# Editing a nanobody against a Leptospira STAS domain-containing protein

The target was a STAS domain-containing protein from Leptospira.

Target sequence: MQELPYEIEQEKVNGTVIVQIKGRMESGPLDKITQTILDEMIAPDRKFLVLDFSELRYISSLGIRMILDVKMSLQKKSKEVALVGVSSSISQVFHLLGLSGAFQFYDSRQDALKYYEENSKK

Starting nanobody, numbered sequentially rather than by an antibody scheme: QVQLQESGGGLVQAGDSLRLSCTTSGSTSGIQTIGWFRQAPGEEREFGASISTVGIKSYADSVKGRFTISRDNAKNTVYLQMNSLKAEDTAVYYCAASLSRRLDDISLFPYWGQGTQVTVSS

Predicted structure:
Amino acid sequence: MQELPYEIEQEKVNGTVIVQIKGRMESGPLDKITQTILDEMIAPDRKFLVLDFSELRYISSLGIRMILDVKMSLQKKSKEVALVGVSSSISQVFHLLGLSGAFQFYDSRQDALKYYEENSKK
Amino acid sequence: QVQLQESGGGLVQAGDSLRLSCTTSGSTSGIQTIGWFRQAPGEEREFGASISTVGIKSYADSVKGRFTISRDNAKNTVYLQMNSLKAEDTAVYYCAASLSRRLDDISLFPYWGQGTQVTVSS
């Protein structure tokens, strides 16, 4: 049995979808992962996505591209993406790729959920 | 048609662990998601946990942190490891399969197993 070097968990809190990525996101079926996340965000009341990196140990440039593709697809539909729990080493990967300004970052999912909860009431 | 067979249910005491198994057979090529749903006496069937073909997992709030879903593709088997069992986990547990990448919408799961009883005594 071949184990994947990453685990991905999804949950929903009100109108927010949370996707937690754990381990090492280097490769894999990135297009199918992208489409699965986007499928969960199709419903009109799903306006906010949180990507939780608090247990992410490593992400490759291909993994970062996947995250950017998700953000761009959702942005076209006026849906928002935030990253939470990004370690200093992962943050430096975003910096080296010139993407530090491309995402909203929060320290915790609670911080991101608070922001989105306030905005979901309009 | 896809066929699903559950096993591993039984009578245990609160705090115990159980592992449920769901083996798939037949026409499995279109399956995108395998999930565990449960039905307590007098209640409607509710989502417990699911896993997609790309490894994305989803859990109901009531079981998160206690239940773990996993799969062994070589054995065509999905497992539900249930730890720290509580009396409220008492239910018939059903394995279900979906042709959709959506993880927790019961209306999108057309294929069901017979169910296995889990009883947690105090």
């Amino acid at each position: 049995m071949q184990e994947l070097p990453y685990e991905i968990e999804q949950e929903k809190v009100n109108g927010t979808v949370i996707v937690q990525i754990k381990g090492r996101m280097e490769s894999g079926p990135l297009d199918k992962i992208t489409q699965t996340i986007l499928d969960e965000m199709i419903a009109p009341d799903r306006k906010f996505l949180v990507l939780d990196f608090s247990e992410l140990r490593y992400i490759s440039s291909l993994g970062i591209r996947m995250i950017l593709d998700v953000k761009m697809s959702l942005q076209k539909k006026s849906k928002e993406v935030a990253l939470v729990g990004v370690s200093s080493s992962i943050s430096q990967v975003f910096h080296l790729l010139g993407l530090s300004g491309a995402f909203q970052f929060y320290d915790s999912r609670q911080d991101a959920l608070k922001y989105y909860e306030e905005n979901s009431k309009k | 048609q896809v066929q699903l067979q559950e096993s591993g249910g039984g009578l245990v005491q609160a705090g115990d662990s159980l592992r449920l198994s769901c083996t798939t057979s037949g026409s499995t090529s279109g399956i995108q998601t395998i999930g565990w749903f449960r039905q307590a006496p007098g209640e409607e069937r509710e989502f417990g946990a699911s896993i997609s073909t790309v490894g994305i997992k989803s859990y109901a709030d009531s079981v998160k942190g206690r239940f773990t879903i996993s799969r062994d593709n070589a054995k065509n088997t999905v497992y539900l490891q249930m730890n720290s069992l509580k009396a409220e986990d008492t239910a018939v547990y059903y394995c279900a399969a979906s042709l959709s990448r959506r993880l927790d919408d019961i209306s999108l799961f057309p294929y069901w197993g017979q169910g296995t009883q889990v009883t947690v005594s105090s």

Every structure and binding outcome here came from computation, and none was measured in an experiment.

## CDR2 and CDR3 at the target's acidic surface

Design 1 changed the binder's lysine 57 to glutamate, yielding a looser predicted binder than the starting nanobody. Lys57, in CDR2, had formed backbone-to-backbone hydrogen bonds with Ile8 and Gln10 on a target strand. With glutamate there, the binder could not be placed reliably on the target. Glutamate has the same backbone groups, so charge was a plausible cause: this stretch of the target carries Glu7, Glu9 and Glu11, which could repel another acid. The starting nanobody remained the current lead.

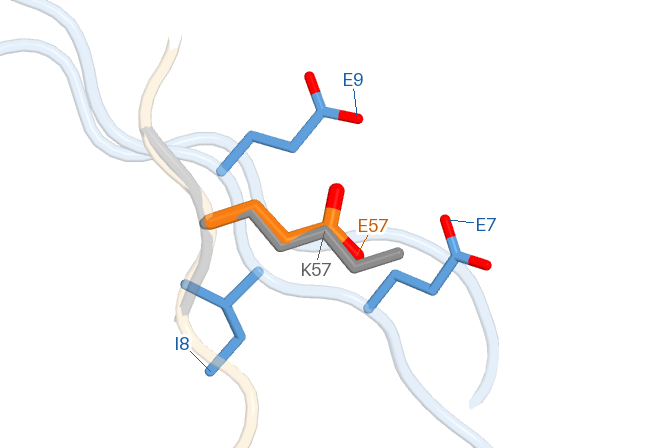
Lysine 57 to glutamate, laid onto the earlier design's pose, with the old side chain gray, the new one orange, and target Glu7, Ile8 and Glu9 blue. The close-ups each come from a single predicted structure, whose polar contacts are dashed; the text goes by what most predictions agree on, which may be fewer bonds.

Design 2 modeled tyrosine 59 to tryptophan with arginine 102 to tyrosine, and the pair appeared to impair binding. In the current lead, Tyr59 of CDR2 rested against target Glu9, while Arg102 of CDR3 lay against target Asp39 and Glu40 and formed a salt bridge with the latter. The variant gave no dependable binding pose. Either the bulkier ring or the loss of a positive charge could have been responsible, and neither edit was kept.

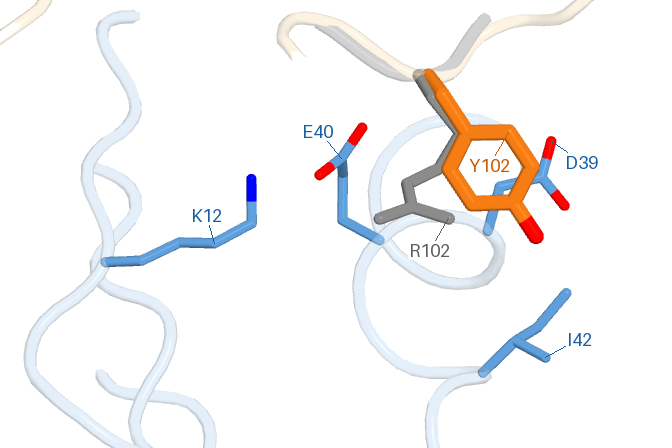
Arginine 102 to tyrosine, with target Lys12, Asp39, Glu40 and Ile42.

## CDR1 and CDR2 beside the target's lysines

Design 3, the glutamine 32 to glutamate variant, was predicted to engage the target more strongly than the current lead did. The binder's Gln32, in CDR1, had made no lasting contact, whereas glutamate formed a salt bridge with the target's Lys32, on a helix. A bridge between binder Lys64 and target Glu9 disappeared, but the new charge pair apparently outweighed that loss. This design became the current lead.

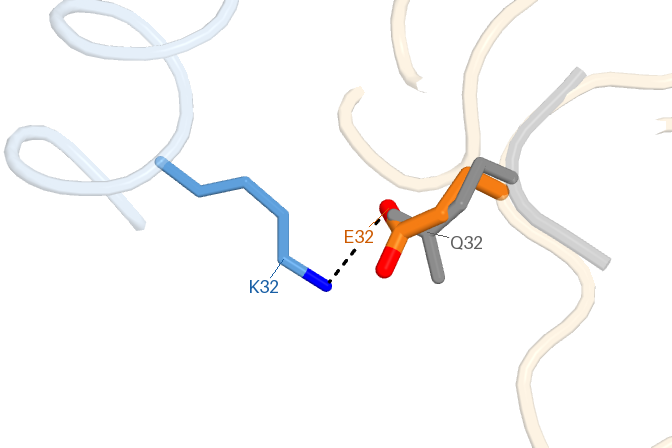
The binder's glutamine 32 to glutamate edit, with the target's Lys32.

In design 4, isoleucine 56 to methionine and serine 58 to glutamate, applied together in CDR2, yielded a tighter predicted binder. Ile56 had touched target Ile8, Ile33 and Thr36. The longer, more flexible methionine kept Ile8 and Thr36, left Ile33, and reached target Glu9, Gln10 and Val19. Ser58 had hydrogen-bonded to the backbone of target Gln10. Glu58 also hydrogen-bonded to that residue, lay against it and target Lys12, and formed a salt bridge with the lysine.

Elsewhere, binder Val54 gained a backbone hydrogen bond to target Tyr6, and binder Asp61 no longer sat near the like-charged target Glu11. A salt bridge from binder Lys57 to target Glu7 was lost, as was a backbone hydrogen bond from binder Leu103 to target Glu40. Broader packing and the new charge pair may both have helped, but their effects could not be separated. Both edits joined Glu32 in the current lead.

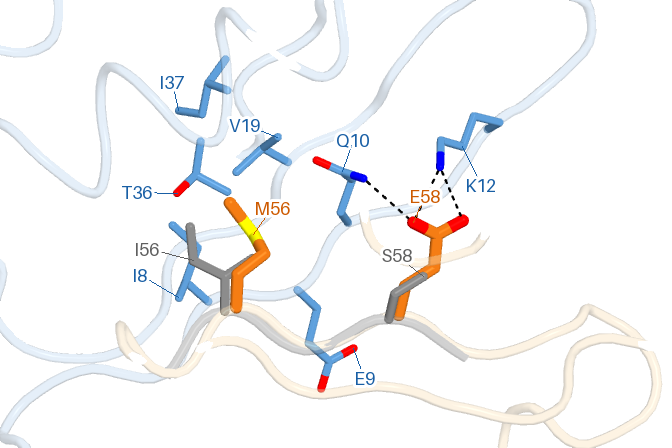
Isoleucine 56 to methionine and serine 58 to glutamate, with target Ile8, Glu9, Gln10, Lys12, Val19 and Thr36.

Design 5 modeled threonine 53 to isoleucine with glutamate 58 to arginine, and these CDR2 edits appeared to impair binding severely. The hydrogen bond from Thr53 to target Lys32 vanished with isoleucine, which has no hydroxyl. Arg58 still touched target Gln10, but put a positive charge beside target Lys12, where there had been a salt bridge. Either change could explain the decline, and some new packing, including binder Met56 against target Ile37, did not offset it. Both edits were dropped.

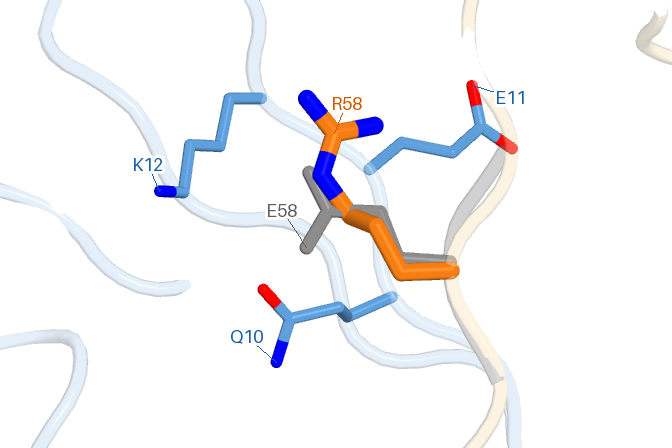
Glutamate 58 to arginine, with target Gln10, Glu11 and Lys12.

## CDR3 along the target helix

Design 6, the arginine 102 to aspartate variant, was predicted to engage the target far less strongly than the current lead did. Arg102 had rested on target Asp39 and Glu40, although near the like-charged target Arg46. Aspartate lost that packing and brought a negative charge close to Glu40. Binder Met56 and Glu58 also lost some packing. The result suggested that complementing the helix's acids mattered more than avoiding Arg46, and the arginine stayed.

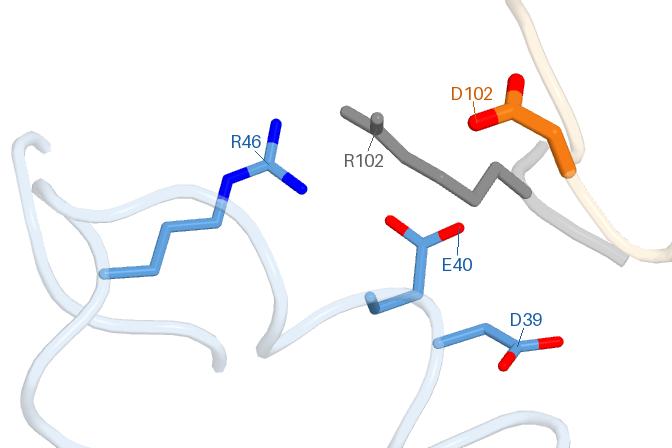
Arginine 102 to aspartate, with target Asp39, Glu40 and Arg46.

In design 7, arginine 101 to glutamine and arginine 102 to tyrosine yielded a much looser predicted binder. Arg101 had lain along target Gln35 and Thr36 and formed a salt bridge with target Asp39. Glutamine kept only Thr36, to which it hydrogen-bonded. Tyr102 touched target Glu40 and hydrogen-bonded to the backbone of Asp39. These neutral contacts seemed a poor substitute for positive charge at an acidic patch, though neither edit's share was isolated. The current lead was unchanged.

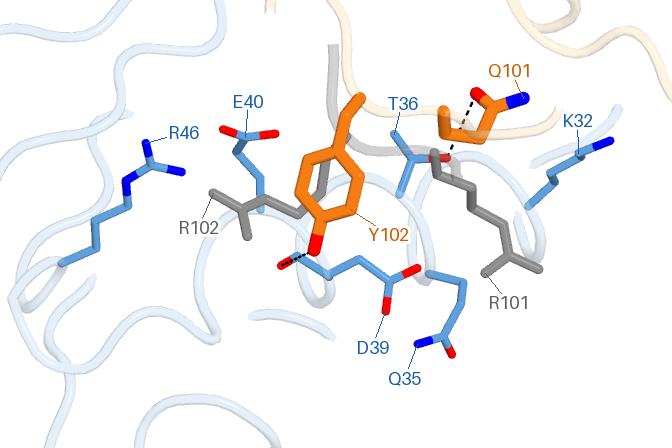
Arginine 101 to glutamine and arginine 102 to tyrosine, with target Gln35, Thr36, Asp39, Glu40 and Arg46.

## Around the target's strand and helix

Design 8 modeled methionine 56 to tryptophan, which appeared to impair binding greatly. Met56 had fitted among the target's strand residues Ile8, Glu9, Gln10 and Val19 and its helix residue Thr36. With tryptophan, no trustworthy complex emerged. A space that accepted isoleucine and methionine was probably too narrow for a rigid double ring. Methionine was retained.

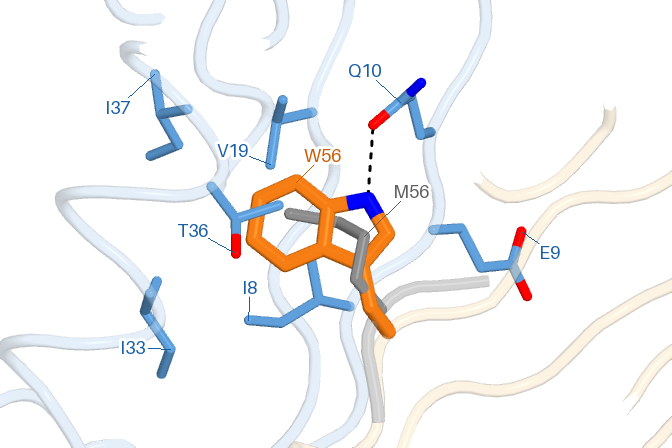
Methionine 56 to tryptophan, with target Ile8, Gln10, Val19, Ile33, Thr36 and Ile37.

Design 9, combining methionine 56 to lysine with arginine 101 to tyrosine, was predicted to engage the target much less strongly than the current lead did. Its placement was too uncertain for contacts to be assigned. Lysine may have carried a charge into the nonpolar surroundings of target Ile8 and Val19, and tyrosine could not reproduce the salt bridge to target Asp39. Either might have been enough, and both were discarded.

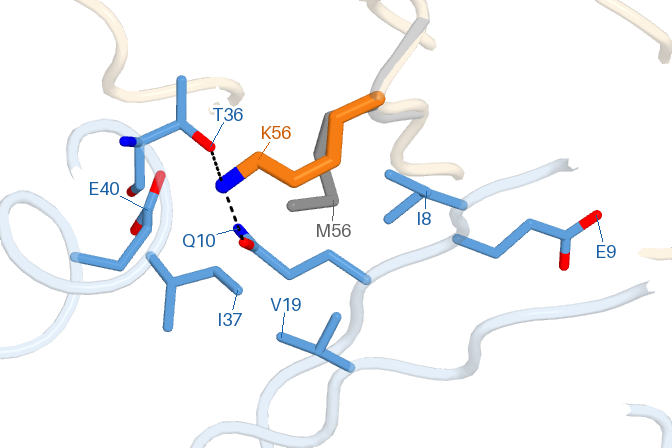
Methionine 56 to lysine, with target Ile8, Gln10, Val19, Thr36, Ile37 and Glu40.

In design 10, tyrosine 59 to proline and leucine 103 to valine yielded a far looser predicted binder. Tyr59 had only grazed target Glu9 and Gln10, and Leu103 in CDR3 had leaned on Gln10. These modest contacts hardly explained why the variant lacked a reliable pose. Proline restricts the backbone and has no amide hydrogen, so it may have distorted the CDR2 segment paired with the target strand, although the shorter valine could also have contributed. Neither edit was carried forward.

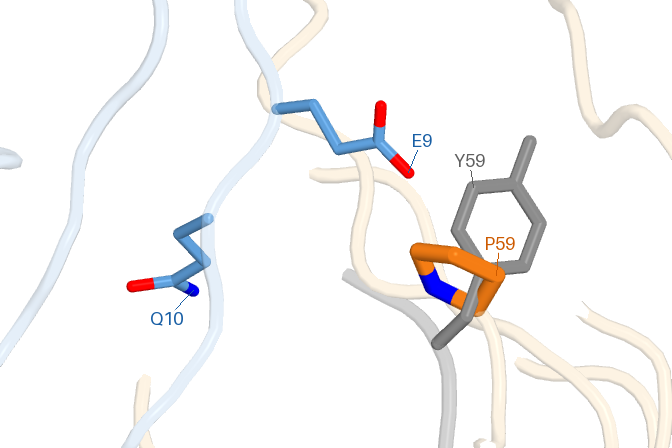
Tyrosine 59 to proline, with target Glu9 and Gln10.

Design 11 modeled glycine 55 to alanine in CDR2, and it appeared to impair binding. Glycine had brushed target Ile8, and alanine added only a faint contact with target Leu4. Binder Glu58 gained packing against target Glu11, but binder Val54 lost its backbone hydrogen bond to target Tyr6, and Met56 lost touch with target Glu9 and Val19. Glycine's small size or backbone freedom may have allowed its neighbors to settle into place. It stayed in the current lead.

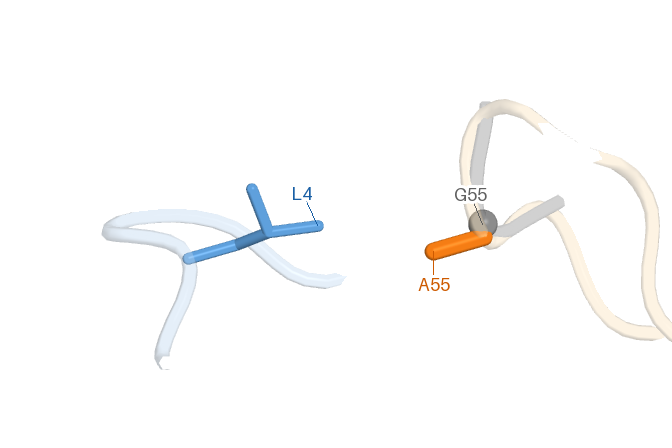
Glycine 55 to alanine, with target Leu4.

Design 12, the aspartate 104 to proline variant, was predicted to engage the target far more weakly than the current lead did. Asp104, in CDR3, had formed a salt bridge with target Lys12 while sitting near the like-charged target Glu40. Proline made no persistent contact. Packing was also lost between binder Glu58 and target Lys12, and between binder Arg101 and target Gln35. The missing bridge, a reshaped loop, or both probably outweighed any relief from repulsion, and the edit was dropped.

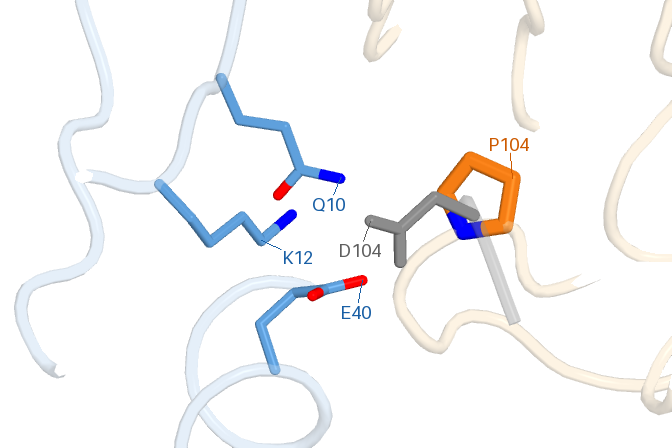
Aspartate 104 to proline, with target Gln10, Lys12 and Glu40.

In design 13, methionine 56 to glutamine and lysine 57 to serine yielded a much looser predicted binder. No convincing arrangement on the target was found. Glutamine is close to methionine in length but polar, so it may have been poorly suited to target Ile8 and Val19. Serine could in principle keep the backbone bonds of Lys57, but it removed a positive charge beside the acidic strand. The two effects could not be told apart, and the current lead stood.

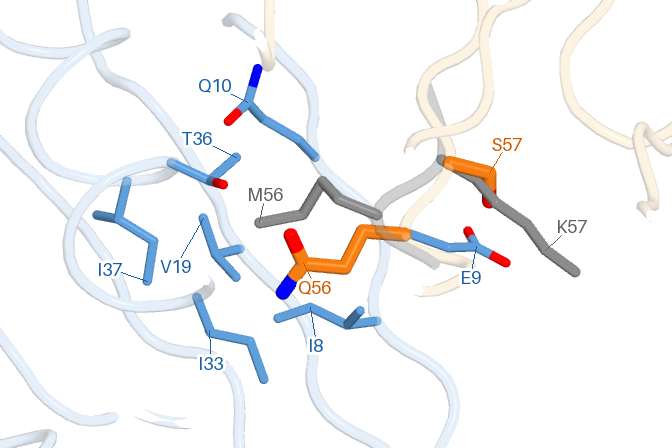
Methionine 56 to glutamine and lysine 57 to serine, laid onto the earlier design's pose, with target Ile8, Glu9, Gln10, Val19 and Thr36.

## The threonines of CDR2 and CDR1

Design 14 modeled threonine 53 to lysine, which appeared to impair binding sharply. The hydrogen bond from Thr53 to target Lys32 was lost, and the new lysine found no stable partner on the target. The salt bridge from binder Glu32 to target Lys32 disappeared too. The added positive charge may have repelled the target's lysine or competed for the glutamate. Like isoleucine earlier, lysine also lacked the hydroxyl that could accept a hydrogen bond here. Threonine was kept.

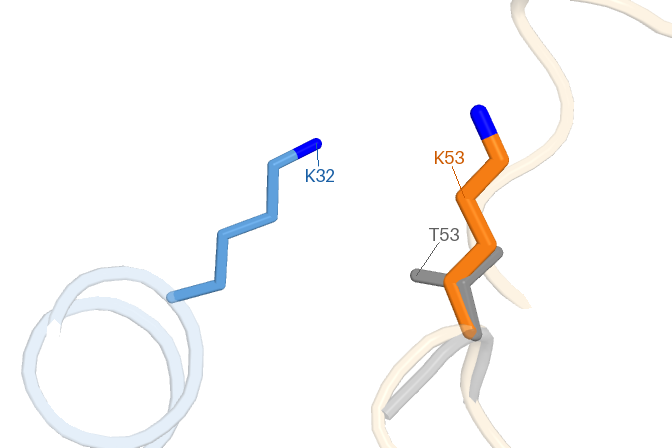
Threonine 53 to lysine, with target Lys32.

Design 15, the threonine 33 to valine variant, was predicted to engage the target more strongly than the current lead did. Neither residue at this CDR1 position made sustained contact with the target, and binder Leu103 lost its packing against target Gln10, so the contacts did not explain the gain. Replacing a hydroxyl with a methyl may have improved packing within the nanobody, though that was conjecture. The design became the current lead.

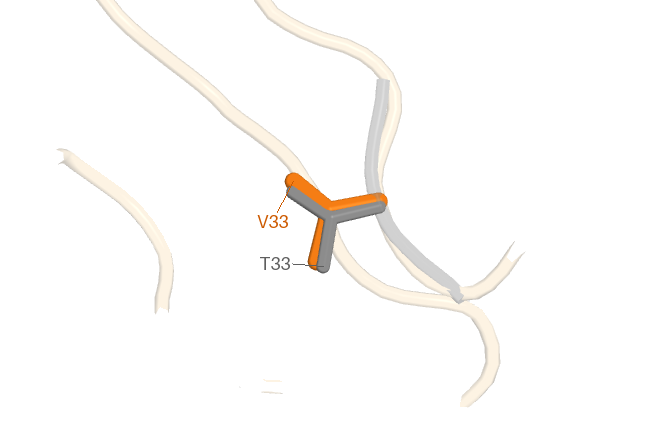
Threonine 33 to valine, with no target residue close enough to be drawn.

## The interface as a whole

Design 15 was the best overall, with a confidently modeled interface and far better predicted binding than the starting nanobody. It carried glutamine 32 to glutamate, threonine 33 to valine, isoleucine 56 to methionine and serine 58 to glutamate.

Final sequence: QVQLQESGGGLVQAGDSLRLSCTTSGSTSGIEVIGWFRQAPGEEREFGASISTVGMKEYADSVKGRFTISRDNAKNTVYLQMNSLKAEDTAVYYCAASLSRRLDDISLFPYWGQGTQVTVSS

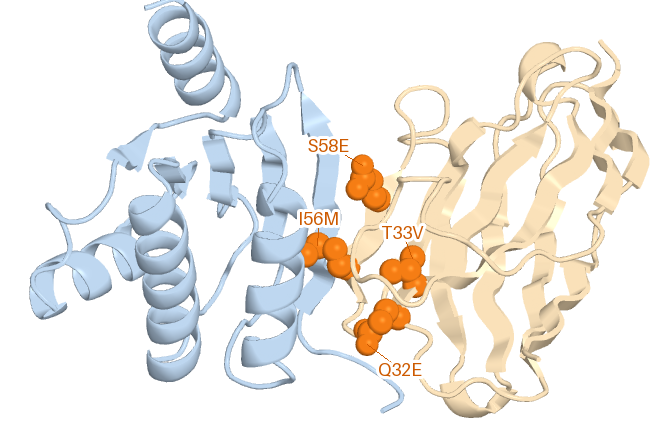
The whole final complex, with the target pale blue, the binder pale orange, and side chains that differ from the start as orange spheres.

The predictions favored a binder whose CDR2 paired with the target strand and filled the space beside the helix. Lys57 supplied backbone hydrogen bonds to target Ile8 and Gln10, and Val54 lay against target Pro29, Lys32 and Ile33. Glycine was preferred at binder position 55, and position 56 suited a medium-sized nonpolar side chain, with methionine favored when introduced alongside Glu58. Valine was preferred at binder position 33 despite making no steady contact.

Around that core, the predictions favored complementary charge and hydrogen bonding. Target Lys32 was best met by binder Glu32 and the hydroxyl of Thr53, target Lys12 by acids at binder positions 58 and 104, and target Asp39 and Glu40 by arginines at binder positions 101 and 102.

On the binder, single edits argued against acids at 57 or 102, lysine at 53, alanine at 55, tryptophan at 56 and proline at 104. Paired edits suggested, less certainly, also avoiding polar or charged residues at 56, a positive charge at 58, proline at 59 and neutral replacements for the CDR3 arginines.